# Mutating an antibody against a Lentilactobacillus LSM domain-containing protein

Target sequence: MTTTSSQFISVLMKAFLHKQMVSVELTDSHLSGSVIGIRDSQLFLQTLDKQITKIPLDQIKSAKVL

Starting antibody Fv: VH: QVQLVESGGNVVQPGRSLRLSCTASGFTFSNYIMHWVRQAPDKGLEWVAIISQDSLFEFYADSVKGRFTISRDNSKDTLYLQMNSLRAEDTAVYYCAKARDGDDDVFVIDVWGQGTTVTVSS VL: DIQMTQSPSTLSASVGDRVTITCRASQSVDDELAWYQQKPGKAPKLLIYKASNLASGVPSRFSGSGSGTEFTLTISGLQPDDFATYYCQQYYGSYTFGQGTKVEIK

The predicted pose of the binder on its target:
């Protein structure tokens, strides 16, 4: 759908710049990790196992700094 | 003194593409987050896009997502906006803008350029 | 998106007046609120950041206050140079401007 929950973008940008971990809420789950970037309407999140997961921005319900 | 000079504005038909450039001087370009902001004739300001210092973070207003691409070349102190699939509602003055401080005020725009005019009409 | 609503849309005032412009956010933006001044044909100029911090070179007759969802810009002792349009802008979520407040003479 849309990016009307734009408040999480500010959280993600600040976490990226300050090298903070985040938790992002998806439909039925949460993912935690370091924000590596946002490009092509996707969040690039490096999880604790060092894998980089690409998450479409429109699938993110919320984000929180840990 | 900090200076931002936009170029590339033109009159084009709907569906066409344009590339805007913004040359920066008077500060260390690579240290700062950069923005594009636009203003339609006799209208308010609309933020368009943001790019981080290392280009790893870019984000767009919903109105331009999928059509516009922000980019930068830190070796040339230049910011770009590639505008594809232009529409009449994209008609505006486009401002290049520099963030105030790279650490704590990521969205606070400090200095604006004079703008370049894009007109999309048949 | 976080909607920013300014009031009033237009304000008529005389030199020397105290004027107040209000900006309301559709959700809390903490203190991440800036104010800009724009004169016809010119680019906007930063006045206030972080709700209340005066930008470099801005006269002290300008002040900002507020947090959360409600913010004010106050001009104490309006000068001829202050007749312009003023925009608030949140930078907590996707970067959103208010619709502007035009301050006119008399």
């Amino acid at each position: 759908m849309t990016t009307t929950s734009s408040q999480f973008i500010s959280v993600l940008m600040k976490a990226f710049l300050h090298k903070q971990m985040v938790s992002v809420e998806l439909t039925d789950s949460h993912l935690s990790g370091s924000v590596i970037g946002i490009r092509d309407s996707q969040l690039f999140l490096q999880t604790l196992d060092k894998q980089i997961t690409k998450i479409p921005l429109d699938q993110i319900k919320s984000a929180k700094v840990l | 003194q900090v200076q931002l000079v936009e170029s590339g504005g033109n009159v084009v038909q709907p569906g066409r593409s344009l590339r805007l450039s913004c040359t920066a001087s008077g500060f260390t370009f690579s240290n700062y987050i950069m923005h594009w902001v636009r203003q339609a004739p006799d209208k308010g300001l609309e933020w368009v896009a943001i790019i981080s210092q290392d280009s790893l973070f870019e984000f767009y207003a919903d109105s331009v997502k999928g059509r516009f691409t922000i980019s930068r070349d830190n070796s040339k102190d230049t910011l770009y906006l590639q505008m594809n699939s232009l529409r009449a509602e994209d008609t505006a003055v486009y401002y290049c803008a520099k963030a105030r401080d790279g650490d704590d005020d990521v969205f606070v725009i400090d200095v604006w350029g004079q703008g370049t005019t894009v007109t999309v009409s048949s | 998106d976080i909607q920013m609503t300014q009031s009033p849309s237009t304000l008529s005032a005389s030199v020397g007046d105290r004027v107040t412009i209000t900006c309301r956010a559709s959700q809390s933006v903490d203190d991440e609120l800036a104010w800009y001044q724009q004169k016809p044909g010119k680019a906007p100029k930063l006045l206030i950041y972080k709700a209340s911090n005066l930008a470099s070179g801005v006269p002290s007759r300008f002040s900002g206050s507020g947090s959360g969802t409600e913010f004010t810009l106050t001009i104490s002792g309006l000068q001829p140079d202050d007749f312009a349009t003023y925009y608030c802008q949140q930078y907590y979520g996707s970067y959103t401007f208010g619709q502007g407040t035009k301050v006119e003479i008399k």

The site on this LSM domain-containing protein centered on a helix carrying I9, L12, M13, F16 and L17, beside a strand containing I38. VH covered this hydrophobic patch, while VL met the polar S6, Q7, S10 and K14.

None of these antibodies was made or tested, so all structures and binding effects are predictions. Numbering is sequential along each chain, and residues without a VH or VL label are the target's. Each design was built on, and compared with, the best so far, called the reference.

## VH S55G/F107L and VL G93K

VH S55 grazed R39, VH F107 rested on M13, and VL G93 brushed S6, Q7 and S10. On this prediction, the mutations would leave binding about the same.

VH G55 made a backbone hydrogen bond to R39, VH L107 reached M13 and K14, and VL K93 met Q7. These extra contacts brought no clear benefit, and the starting design remained the reference.

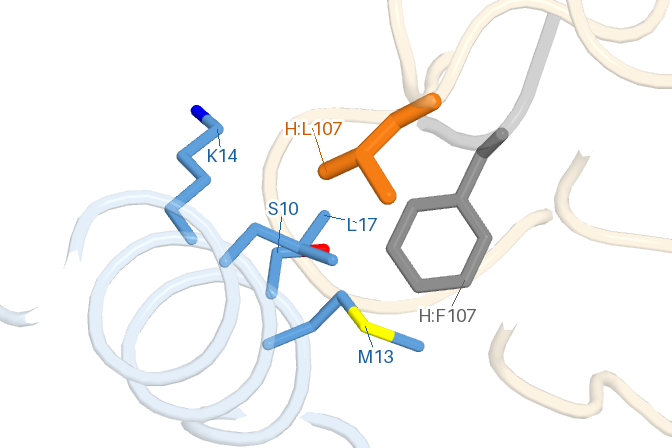
VH F107L, with the old side chain gray, the new one orange, and target S10, M13, K14 and L17 blue. The close-ups each come from a single predicted structure, whose polar contacts are dashed; the text counts only contacts that most of the models share.

## VH L56I/F57Q and VL Y91R

VH L56 touched F16 and hydrogen-bonded with I38, backbone to backbone. VH F57 nestled among I9, L12, M13, F16 and I38, and VL Y91 grazed S10. The predicted result: a much worse binder.

No reliable complex emerged. Polar glutamine probably suited the hydrophobic patch poorly, though the other mutations may have contributed.

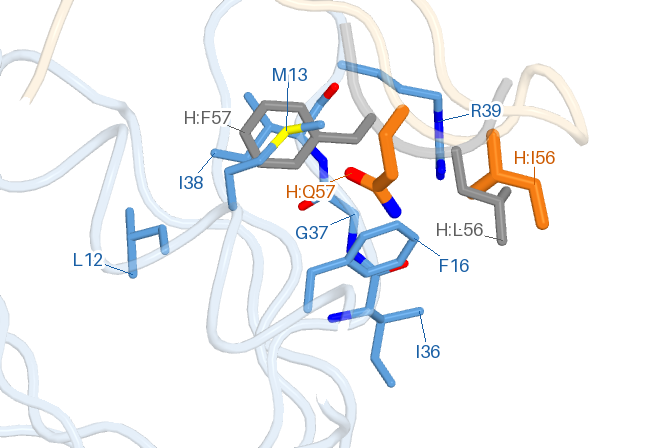
VH L56I/F57Q laid onto the reference pose, near target M13, F16 and I38.

## VH S52V

VH S52 lay at the edge of F16. With valine in its place, predicted affinity fell.

Valine pressed against F16, but VH I33 lost contact with M13. The branched side chain may have disturbed the neighboring fit.

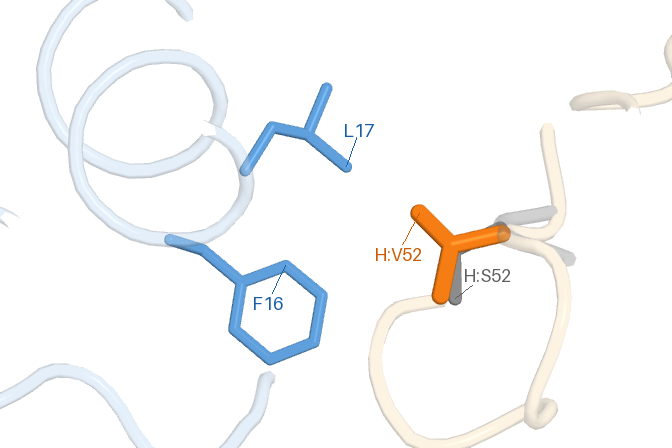
VH S52V beside target F16 and L17.

## VH D103E/V106E/F107L

In CDR-H3, VH D103 skimmed H18, VH V106 leaned on L17, and VH F107 on M13. Given these mutations, modelled binding rose, and this design became the reference.

VH E106 kept the L17 contact and hydrogen-bonded to H18, VH L107 touched both M13 and K14, and VH E103 stayed peripheral. Glutamate plausibly suited this boundary, offering a hydrocarbon stem to leucine and a polar tip to histidine, although its contribution was not isolated.

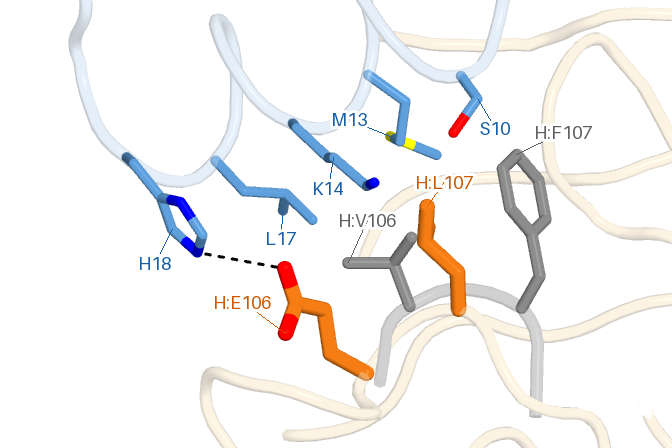
VH V106E/F107L with target M13, K14, L17 and H18.

## VH F57P and VL Y91F

VH F57 occupied the hydrophobic patch, and VL Y91 made a backbone hydrogen bond to S10. My read of the prediction for this pair was a large loss in affinity.

The antibody could not be placed with confidence. Proline removed the aromatic ring and may also have distorted the backbone pairing with I38 on either side.

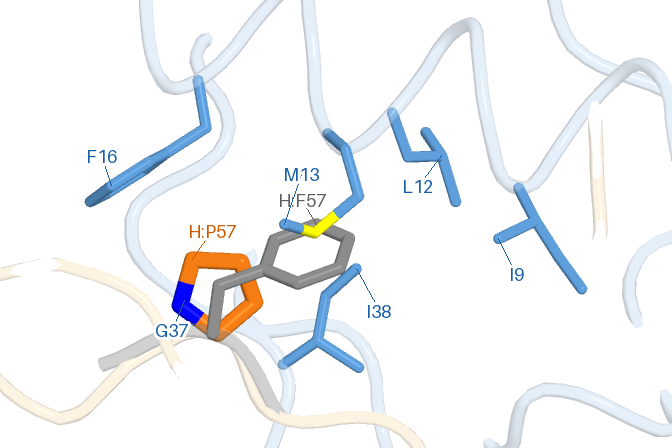
VH F57P among target I9, M13, F16 and I38.

## VH F57W

VH F57, lying between the target helix and I38, became tryptophan. The change was predicted to hurt binding badly.

There was no dependable pose to inspect, but this mutation stood alone, so being aromatic was evidently not enough. The larger ring system probably did not fit.

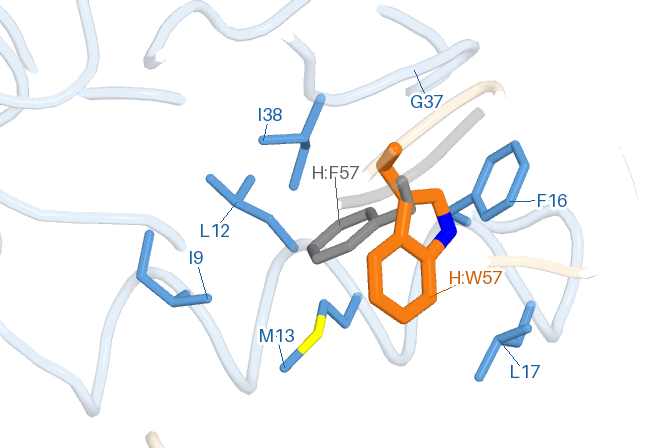
VH F57W near target L12, M13, F16 and I38.

## VH D54L/S55T/F57Q

VH D54 and VH S55 only brushed F16 and R39, respectively, while VH F57 sat within the patch. On this prediction, replacing them would make binding far weaker.

The binding geometry was again uncertain. Losing the phenylalanine was the likeliest cause, leaving little to learn about the other mutations.

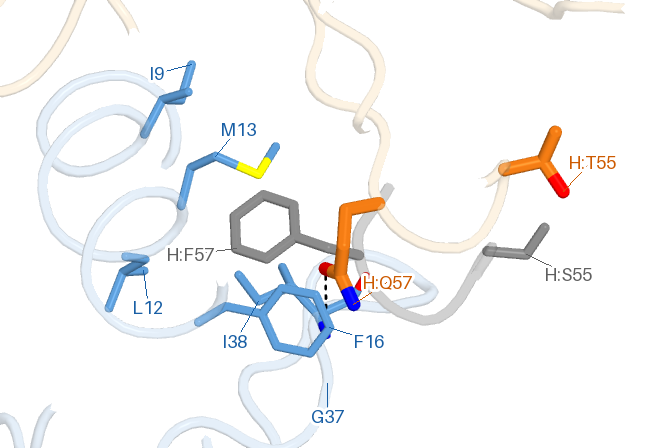
VH S55T/F57Q with target I9, M13, F16 and I38.

## VH F57A/F59Y/L107W

Alongside VH F57 in the patch, VH F59 contacted S6, I9 and target L57, and VH L107 covered M13 and K14. The computed verdict: a far worse binder.

VH A57 retained only M13 and F16, VH Y59 lost S6, and VH W107 added L17. VH E58 also sat near the similarly charged D40. An underfilled patch, perhaps with charge repulsion, could explain the loss.

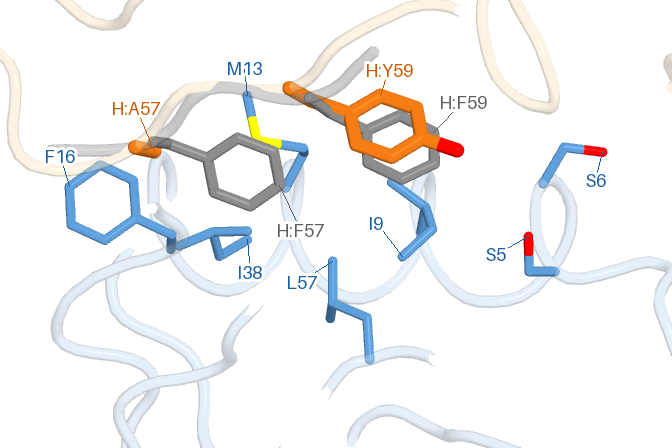
VH F57A/F59Y near target I9, M13, F16 and L57.

## VH F57W/L107P and VL S94T

VH F57 filled the patch, VH L107 met M13 and K14, and VL S94 lay against S6, their backbones hydrogen-bonded. With these mutations, expected affinity fell sharply.

The pose shifted. VH W57 kept only M13 and F16, VH P107 moved to R39, and VL T94 grazed I36 and I52. Other VH contacts with the helix vanished, suggesting that the bulkier ring, the proline or both disrupted the fit.

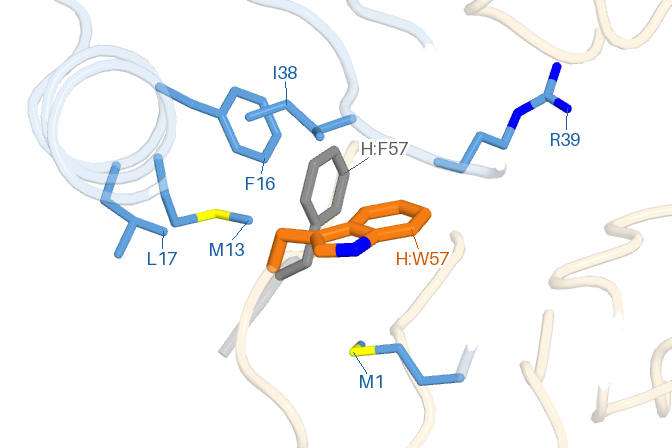
VH F57W, with the old binder laid onto the new pose, near target M13, F16 and I38.

## VH F57Y/F59D and VL G93Y

VH F57 and VH F59 both touched I9 in the hydrophobic patch, and VL G93 bonded to that residue's backbone. Given these replacements, predicted binding dropped steeply.

No trustworthy pose resulted. Burying a hydroxyl and a carboxylate against a nonpolar surface would probably be costly, though the blame could not be divided.

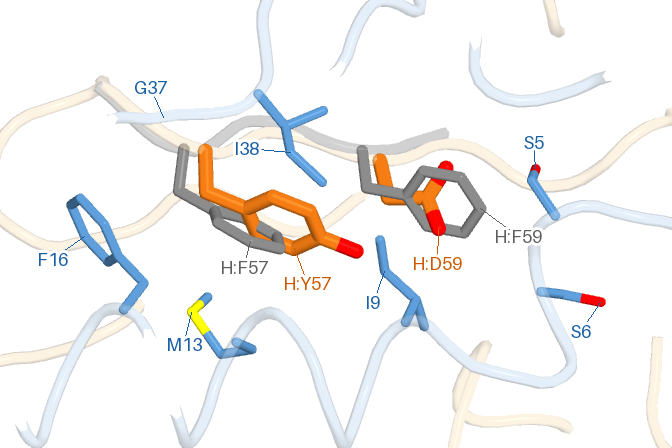
VH F57Y/F59D laid onto the reference pose, near target I9, M13 and F16.

## VH I33R/S55A

VH I33 spanned M13 and L17, while VH S55 skimmed R39. I read this prediction as a major loss in affinity.

VH R33 kept L17 but lost M13, and VH A55 remained marginal. A long, charged side chain on a hydrophobic surface seemed the likelier problem.

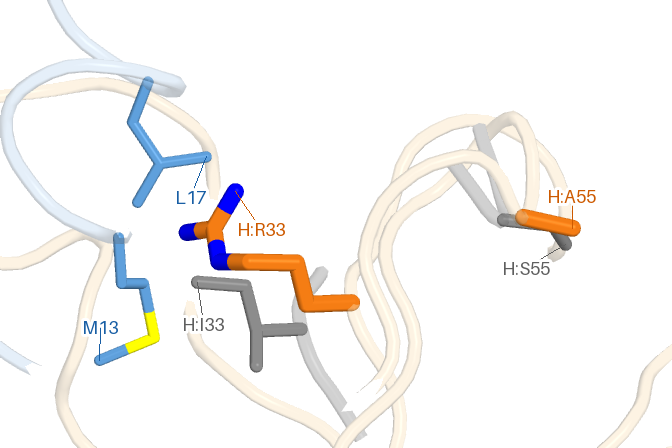
VH I33R/S55A with target M13 and L17.

## VL Y92G/G93K

In CDR-L3, VL Y92 made a backbone hydrogen bond to S10, and VL G93 paired with the backbone of I9. The change helped modelled binding, and the design became the reference.

VL G92 made only glancing contacts, but VL K93 lay along Q7 and bonded with the backbones of I9 and S10. VL S94 gained hydrogen bonds to S6 and S10. Since VL G93K had earlier appeared in a neutral design, the flexible glycine may have helped the loop settle, though those designs also differed in VH.

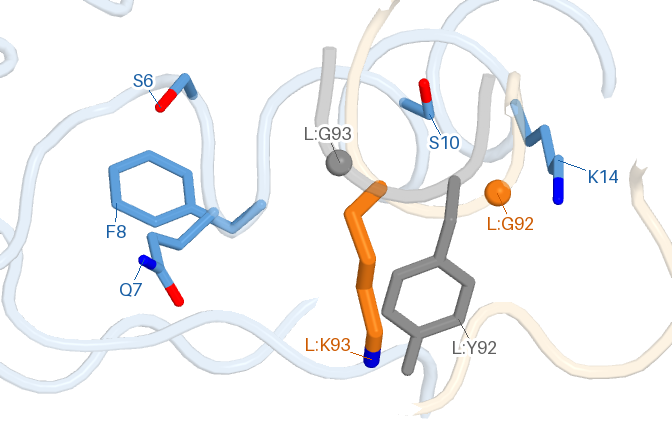
VL Y92G/G93K beside target S6, Q7 and S10.

## VL K93W

VL K93 rested on Q7, its backbone bonded to I9 and S10. On this prediction, tryptophan would make binding weaker.

The backbone bonds survived, but the side chain traded Q7 for F8 and V11. Flexible, polar lysine perhaps suited this edge better than a rigid ring.

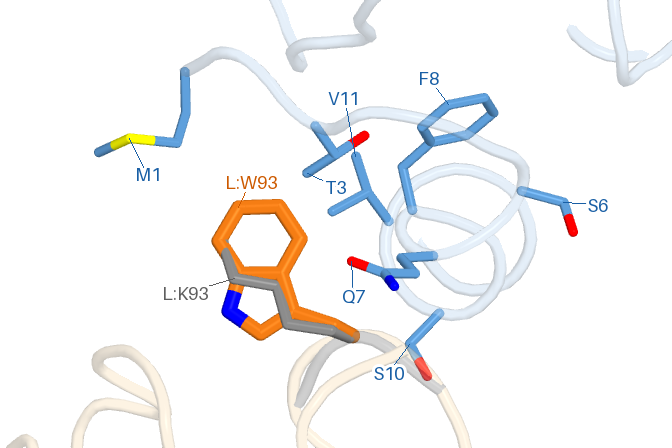
VL K93W near target Q7, F8, S10 and V11.

## VL Y91V/G92L/K93R

VL Y91 bonded to S10, VL G92 brushed S10, V11 and K14, and VL K93 engaged Q7, I9 and S10. The modelled outcome: a much worse binder.

Valine and arginine preserved their predecessors' contacts, leucine made only light ones, and VL S94 stopped resting against S6. These modest differences did not explain so large a loss.

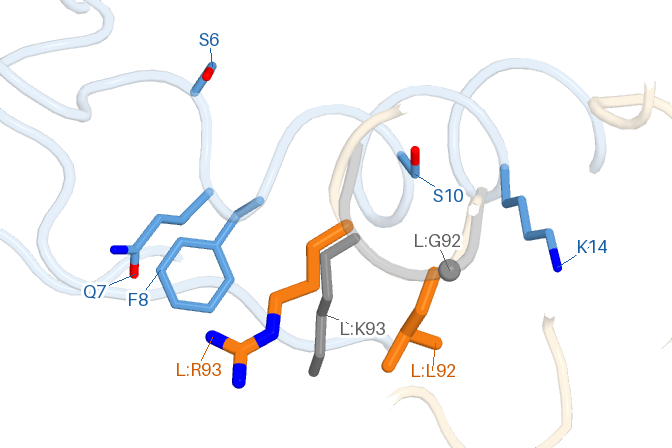
VL G92L/K93R with target Q7, S10 and K14.

## VH S52D and VL G92S/Y95T

VH S52 by now sat against F16, while VL G92 and VL Y95 both grazed S10. Modified at these positions, the antibody lost substantially in predicted affinity.

VH D52 stayed against F16, VL S92 made a backbone bond to S10, and VL T95 had no steady contact. VL K93 and VL S94 each lost a bond to S10, and VH L107 lost K14. Both a charge beside F16 and a loosened CDR-L3 were plausible causes.

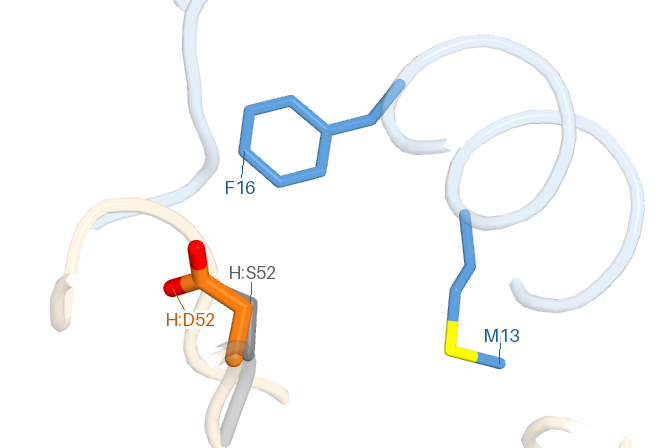
VH S52D beside target M13 and F16.

## VH S55G and VL G92Y/K93G

VH S55 skimmed R39, VL G92 brushed the helix, and VL K93 held Q7, I9 and S10. Given these mutations, which restored the starting VL, computed binding dropped.

VL Y92 regained its bond to S10, but VL G93 made only faint contacts and VH G55 no steady ones. VL S94 lost its added hydrogen bonds, and VH I33 lost M13. This supported the glycine–lysine pair, although VH S55G may have played a part.

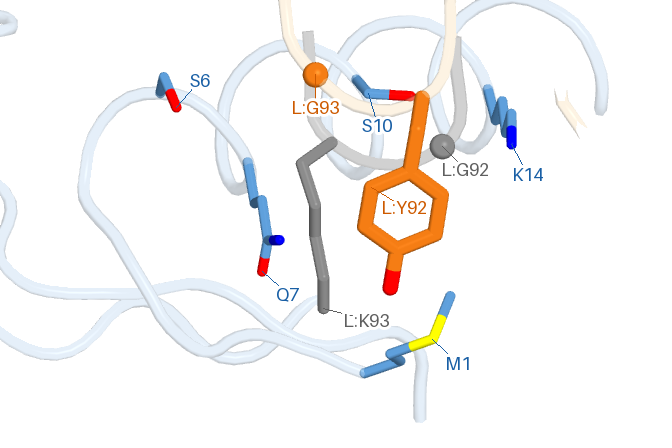
VL G92Y/K93G near target S6, Q7 and S10.

## VL Y95F

VL Y95 only just reached S10. My read of the prediction for phenylalanine was a gain in affinity, and the mutation was kept.

VL F95 lightly touched I9 and S10, too little to explain the gain. Removing the hydroxyl may have eased burial of the ring.

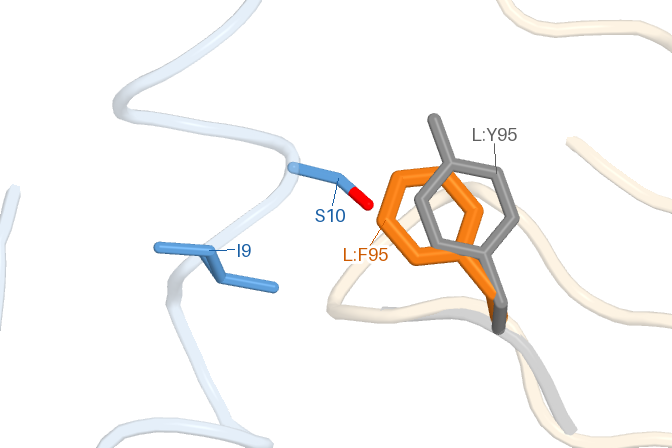
VL Y95F beside target I9 and S10.

## VH D103E/V106E/F107L and VL Y92G/G93K/Y95F together

The best design overall carried these mutations. Its interface was confidently modelled, and it was predicted to bind far better than the start.

Final sequence: VH: QVQLVESGGNVVQPGRSLRLSCTASGFTFSNYIMHWVRQAPDKGLEWVAIISQDSLFEFYADSVKGRFTISRDNSKDTLYLQMNSLRAEDTAVYYCAKARDGEDDELVIDVWGQGTTVTVSS VL: DIQMTQSPSTLSASVGDRVTITCRASQSVDDELAWYQQKPGKAPKLLIYKASNLASGVPSRFSGSGSGTEFTLTISGLQPDDFATYYCQQYGKSFTFGQGTKVEIK

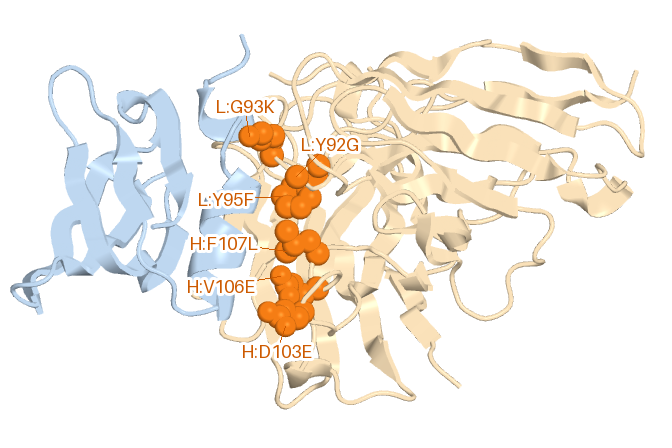
The final complex, with the target pale blue, the antibody pale orange, and side chains that differ from the start as orange spheres.

## What this target wants

The predictions favored a closely fitted hydrophobic center: VH F57 among I9, L12, M13, F16 and I38, supported by VH I33, VH I50, VH L56 and VH F59. The backbones of VH L56 and VH E58 paired with I38, and a small, neutral serine was preferred at VH position 52.

Around that center, they favored a CDR-H3 combination with VH E106 reaching H18 and VH L107 covering M13 and K14. On the polar side, VL E32 formed a salt bridge with K14, and VL G92 with VL K93 accompanied richer hydrogen bonding around S10. Phenylalanine beat tyrosine at VL position 95.

Above all, the predictions argued against replacing VH F57: every design that did so fared far worse, though only tryptophan was tried alone. They also disfavored VH S52V and VL K93W and, less certainly, new charges against the hydrophobic patch or larger residues at VL position 92.